# Swapping side chains on a minibinder for a DUF4269 protein

The target is a DUF4269 domain-containing protein from Acanthopleuribacteraceae, and the sequence shown may be just one domain of it.

Target sequence: MNRDWRDITHLMSGTDRQRAVYQVIRDLDVFYRLKHYSPLLVGTYPIDLDIEDSDIDIICHAENLIEFDREITAAYARYQGFLSAPKIDGDLPSLTVDFTYKGMQVQIFAQQIPVEHQIAFRHMVIEDRLLHLAGFDARKAIRALKRRGLKTEPAFARYLEMEGDPYRELLALCRLSDEELLDRLPILRNPKTSYPDDKPVSTMDWDDFLE

The site spans a helical stretch (L65 to T73), a strand (L83 to P86), and the loop that runs from K87 to S94, ending at strand residue L95.

The 76-residue starting minibinder: MTKKERVILLFLAGTNLISPELQEELAKLYETLKSQEFTDEELDQFIEGFKELLIKSGMSEEEAEKIIEKGEKIFE

Predicted starting complex, target first:
Amino acid sequence: MNRDWRDITHLMSGTDRQRAVYQVIRDLDVFYRLKHYSPLLVGTYPIDLDIEDSDIDIICHAENLIEFDREITAAYARYQGFLSAPKIDGDLPSLTVDFTYKGMQVQIFAQQIPVEHQIAFRHMVIEDRLLHLAGFDARKAIRALKRRGLKTEPAFARYLEMEGDPYRELLALCRLSDEELLDRLPILRNPKTSYPDDKPVSTMDWDDFLE
Amino acid sequence: MTKKERVILLFLAGTNLISPELQEELAKLYETLKSQEFTDEELDQFIEGFKELLIKSGMSEEEAEKIIEKGEKIFE
Repeated sequence: MNRDWRDITHLMSGTDRQRAVYQVIRDLDVFYRLKHYSPLLVGTYPIDLDIEDSDIDIICHAENLIEFDREITAAYARYQGFLSAPKIDGDLPSLTVDFTYKGMQVQIFAQQIPVEHQIAFRHMVIEDRLLHLAGFDARKAIRALKRRGLKTEPAFARYLEMEGDPYRELLALCRLSDEELLDRLPILRNPKTSYPDDKPVSTMDWDDFLE
Repeated sequence: MTKKERVILLFLAGTNLISPELQEELAKLYETLKSQEFTDEELDQFIEGFKELLIKSGMSEEEAEKIIEKGEKIFE
């Protein structure tokens, strides 16, 4: 709960992929080049929920998106596939920047609100809380769902048996205490068995998961 | 603020009003707008292109015109 989300040094001692991501962030000099925009790594790498093709997602707080676009273009436009574009994400102006570096897809996203109020941060925090409450077997099960093609939030919703829009429903959980989460989501008290790690994605039967 | 900058802000501020299936078209217009200098008349064509995306996303022409007008006032 009181984690320093800017501290990503745990990636240095993680999987080969996690160590490669740490090196990419250092090579791109993200935290220095974007220091005025509160850059933050979000998504699945900080919460140890990444899979083999997970993107690198960075969010920023930029009150002047024109200046942000200019600065990010000066820093990163030389990389393959570079594109900055408007993006749908709530009611605020936003900018998404995409490029590839060393075979990894990098996305940088900026809005005119602090990074702690951005949807991607809120999703990451509630997801981390749910993983801590549910334990190790839940992490394996959610990774298995993601390997079958589900995005992270749909995978959480499927595992937790949540109804409705996964993105909206996970945000609604953010206001709940851990005790309220355990009461609301019975799966957290009795986690499902994870999928076998050696199963091919295309042969997995969804009905087997529910038993 | 230049006219180009105001048109860029219109695109950025109106992004959430453009339907998901039209976001790629918006992104192409934005990249073109950003990459070159244009006359005021050409910038008016970008405003019209954005208006057309609003209409294709489900707005009436009147609603789209109000969005454009509001954006121009705010970014002045």

Every structure and binding outcome here is a computed prediction, and none comes from an assay. Each candidate is compared with the parent sequence, the best design up to that point. All swaps are in the binder.

## N16S+Q23K

The starting design has no reliable pose, so its contacts are unknown. What happens when N16 in helix 1 shortens to serine and Q23 in helix 2 becomes lysine?

Result: Predicted affinity falls. This candidate cannot be placed reliably either, so contacts offer no explanation.

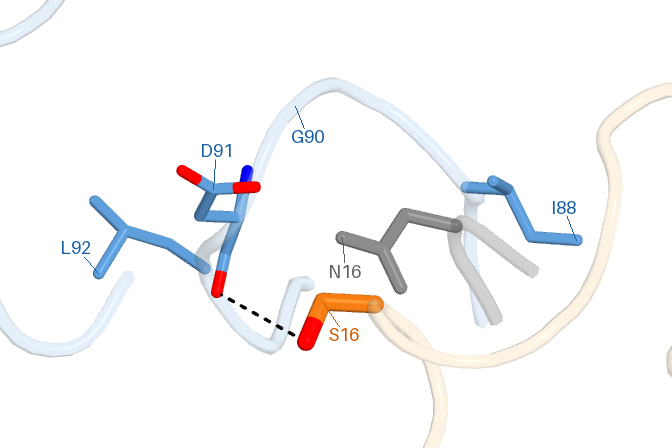
N16S near target I88, G90, D91 and L92, with the old side chain gray, the new one orange and target residues blue. The close-ups each come from a single predicted structure, whose polar contacts are dashed; the text goes by what most predictions agree on, which may be fewer bonds.

## L9A

L9 in helix 1 also has no known contacts. How does the design fare with a small alanine here?

Result: The modelled interaction gets stronger, and L9A enters the parent sequence. A credible pose appears, with A9 against target I66. Removing bulk may let the binder helix approach the target's helix.

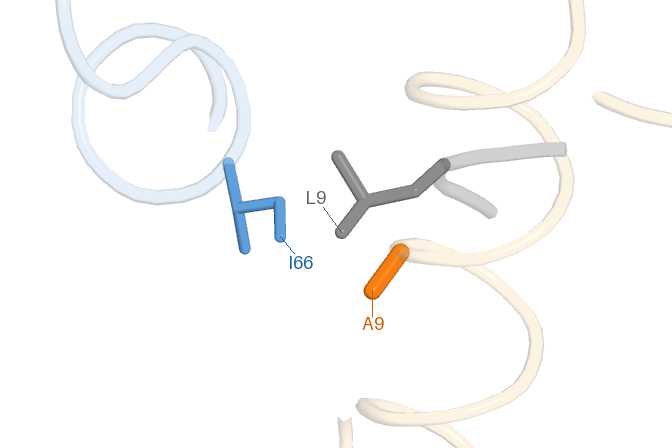
L9A beside target I66.

## Q23K

Binder Q23 hydrogen-bonds to the backbone of target P86 and I88 and rests against K87 and I88. What does lysine do on its own?

Result: Predicted affinity falls sharply, and the pose becomes uncertain. Lysine cannot accept hydrogen bonds as glutamine does, and its positive charge is probably repelled by target K87.

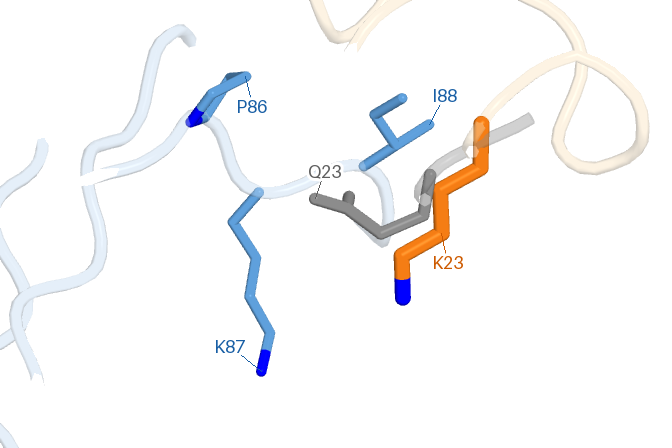
Q23K with target P86, K87 and I88.

## Y30W

Y30 in helix 2 hydrogen-bonds to target D69 and lies across S84, A85 and P86. What follows from switching its ring to tryptophan?

Result: The modelled interaction gets weaker, with no dependable pose. Tryptophan is larger and lacks the hydroxyl, so it likely cannot reproduce both the fit and the bond to D69.

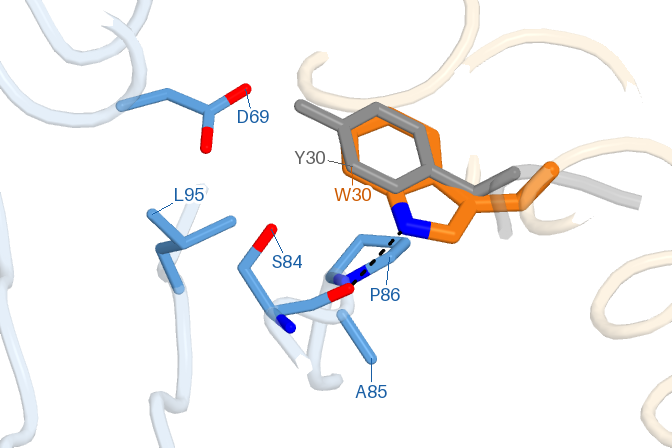
Y30W among target D69, S84, A85, P86 and L95.

## T15I

T15 in helix 1 sits against target P86 and I88. How does isoleucine compare?

Result: Predicted affinity falls, and the binder's placement is in doubt. Although the neighbors are nonpolar, there may be too little room for a larger branched side chain.

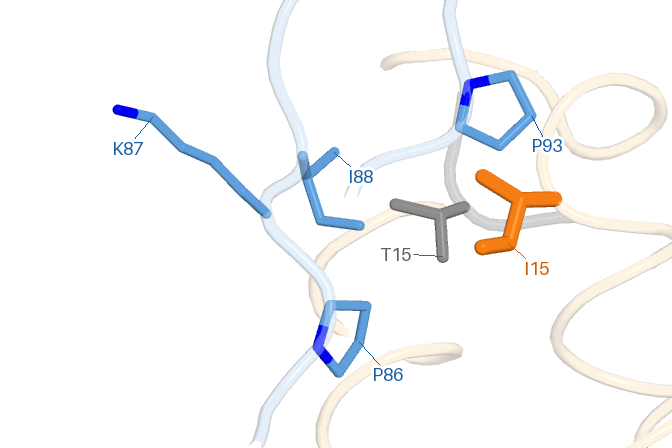
T15I with target P86, K87, I88 and P93.

## L26Q+E31K

In helix 2, L26 contacts target P86 and I88, while E31 leans on L83. What if the first turns polar and the second reverses its charge?

Result: The pair makes the modelled interaction weaker and leaves the pose unresolved. An amide plausibly suits the P86 and I88 surface less than leucine does, but neither swap is tested alone.

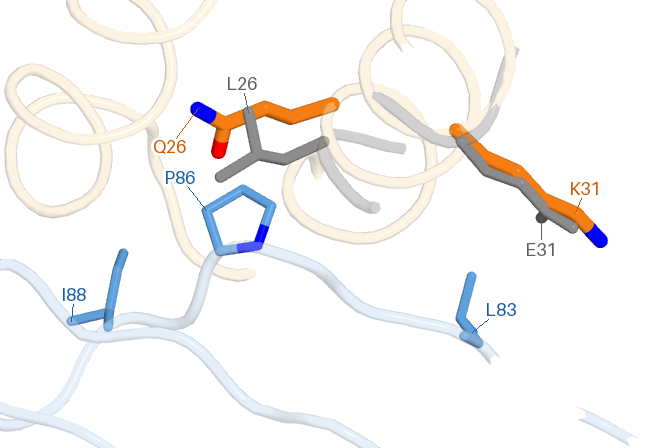
L26Q+E31K near target L83, P86 and I88.

## A13F+T15W

Binder A13 only grazes target P93, and T15 meets P86 and I88. What is the effect of two aromatic rings in helix 1?

Result: There is a large fall in predicted affinity, and no trustworthy pose remains. Crowding against the target's loop is a likely cause and would agree with T15I, though either ring could be responsible.

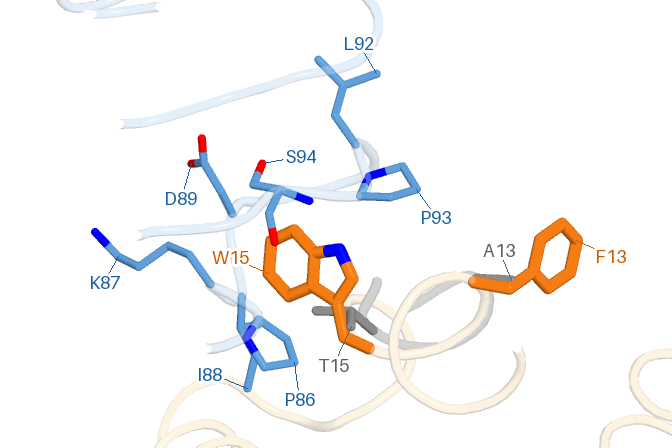
A13F+T15W, overlaid on the parent's pose, beside target P86 to D89 and L92 to S94.

## L12N+A13S

L12 in helix 1 nestles against target L65, I66 and P86, while A13 just reaches P93. How do polar replacements perform?

Result: The modelled interaction gets much weaker, and the binder has no clear position. Asparagine probably pays a cost for shedding water in this hydrophobic patch, although serine may contribute too.

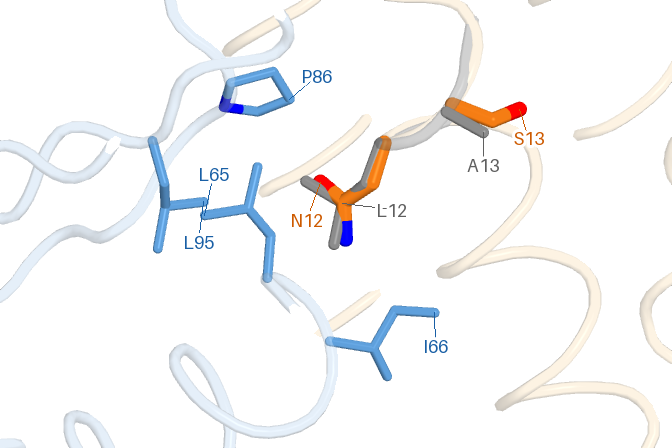
L12N+A13S, overlaid on the parent's pose, with target L65, I66, P86 and L95.

## Q23E

Binder Q23 bonds to the backbone of target P86 and I88, alongside K87. What does the similarly shaped but acidic glutamate do?

Result: Predicted affinity holds about level, and the parent sequence keeps glutamine. E23 forms a salt bridge with K87 and retains both the bond and the packing with I88, but loses the bond to P86. Gain and loss seem to cancel. Together with Q23K, this suggests the position tolerates negative charge but not positive.

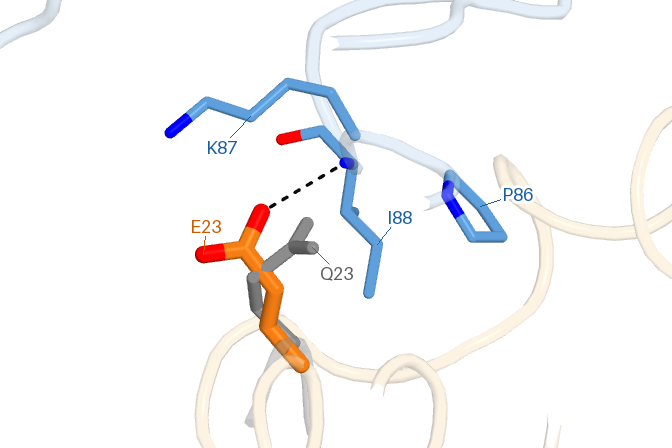
Q23E with target P86, K87 and I88.

## I18V

I18, in the loop after helix 1, touches target I88. What comes of shortening it to valine?

Result: A weaker modelled interaction follows, without a settled pose. Valine may be too short to cover I88 well.

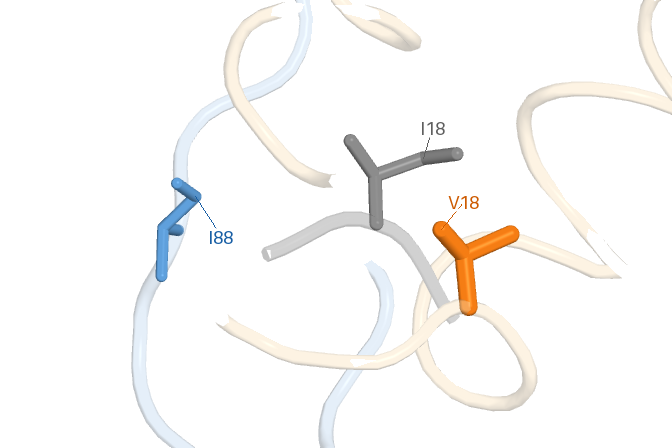
I18V beside target I88.

## I18M

What if the same isoleucine, resting on target I88, becomes methionine?

Result: Predicted affinity rises greatly, and I18M is carried forward. M18 still packs against I88, while binder L12 loses its contact with target I66. These contacts do not explain so large a gain. Given the valine result, a longer, more flexible side chain may simply fit I88 better.

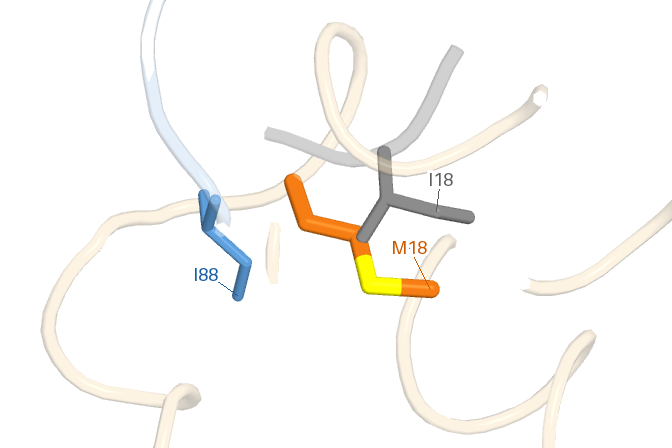
I18M beside target I88.

## A27D

A27 in helix 2 makes only glancing contact with target L83 and A85. What difference does aspartate make?

Result: The modelled interaction is essentially unchanged, so alanine stays. D27 now lies against L83, which binder E31 no longer contacts. Binder E5 gains contact with target I66, and binder K34 bonds to the backbone of target S84. These rearrangements appear to bring no net benefit.

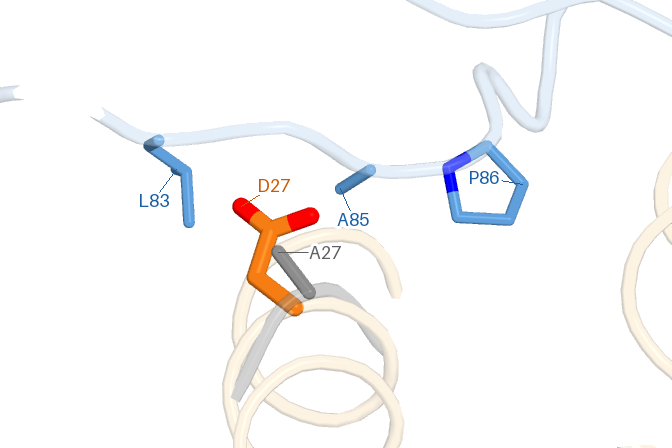
A27D near target L83, A85 and P86.

## F11M+E31S

F11 in helix 1 brushes target P86, and E31 presses on L83. How does the binder respond to methionine and serine in their places?

Result: Predicted affinity rises, and both swaps join the parent sequence. M11 and S31 touch P86 and L83 only lightly, but binder E5 now contacts target I66 and binder P20 contacts target D89. Less bulk may let the binder settle differently, though neither swap can be credited separately.

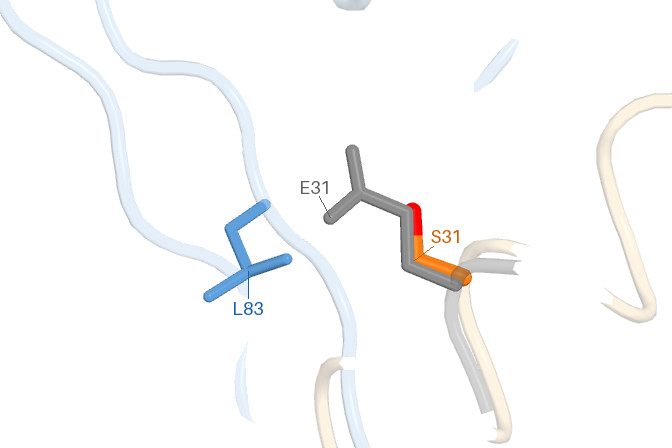
E31S beside target L83.

## M1V+N16E

Binder M1, at the N-terminus, skims target I66, and N16 is in faint contact with G90 and D91. What do valine and glutamate bring?

Result: The modelled interaction gets far weaker, and the pose is no longer reliable. E16 may be repelled by the acidic D89 and D91 of the target's loop, but an effect of M1V cannot be excluded.

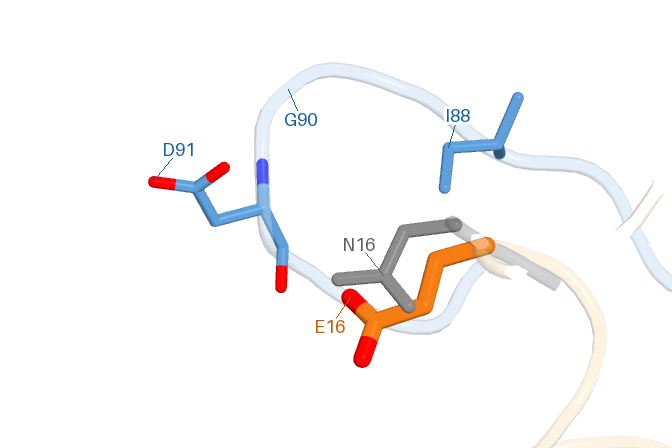
N16E near target I88, G90 and D91.

## T15A

In the current parent sequence, T15 lies against target P86, K87 and I88. What happens when it is trimmed to alanine?

Result: Predicted affinity rises, and T15A is kept. A15 touches those three residues only lightly, while binder N16 gains contact with target G90 and a hydrogen bond to the backbone of L92. A small residue probably lets helix 1 draw closer to the loop, consistent with the losses in both candidates that enlarge position 15.

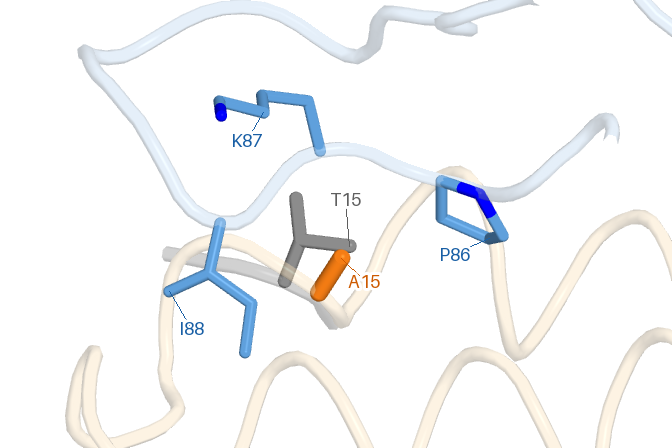
T15A with target P86, K87 and I88.

## The resulting design

The best design carries L9A+F11M+T15A+I18M+E31S. Its predicted affinity is far above that of the start, and its interface is modelled with confidence.

Final sequence: MTKKERVIALMLAGANLMSPELQEELAKLYSTLKSQEFTDEELDQFIEGFKELLIKSGMSEEEAEKIIEKGEKIFE

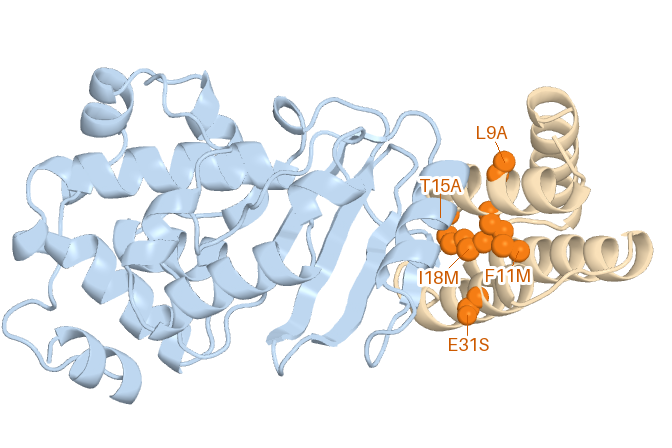
The whole final complex, with the target pale blue, the binder pale orange and the side chains that differ from the start as orange spheres.

## What this target wants from a binder

The predictions favor hydrophobic cover for two patches. Binder I8 meets target I66, and L12 spans L65 and P86. Binder L26 covers target P86 and I88, and M18 also rests on I88, where methionine is preferred to isoleucine or valine.

Polar groups surround this core. Binder Y30 lies over target S84 to P86 and L95 while hydrogen-bonding to D69. Binder Q23 bonds to the backbone of target P86 and I88, with glutamate an equal substitute, and N16 bonds to the backbone of target D89 and L92. Binder K34 forms a salt bridge with target D69 and bonds to T73 and S84, while E5 touches target I66 and pairs with R70. E5, I8 and K34 are never swapped, so their roles rest on the modelled contacts alone.

The predictions also favor alanine at binder positions 9 and 15, and the pairing of M11 with S31. They disfavor lysine at 23, tryptophan at 30, valine at 18 and added bulk at 15. Polar residues at 12 or 26, an aromatic ring at 13 and an acid at 16 also look risky, though that evidence comes only from paired swaps.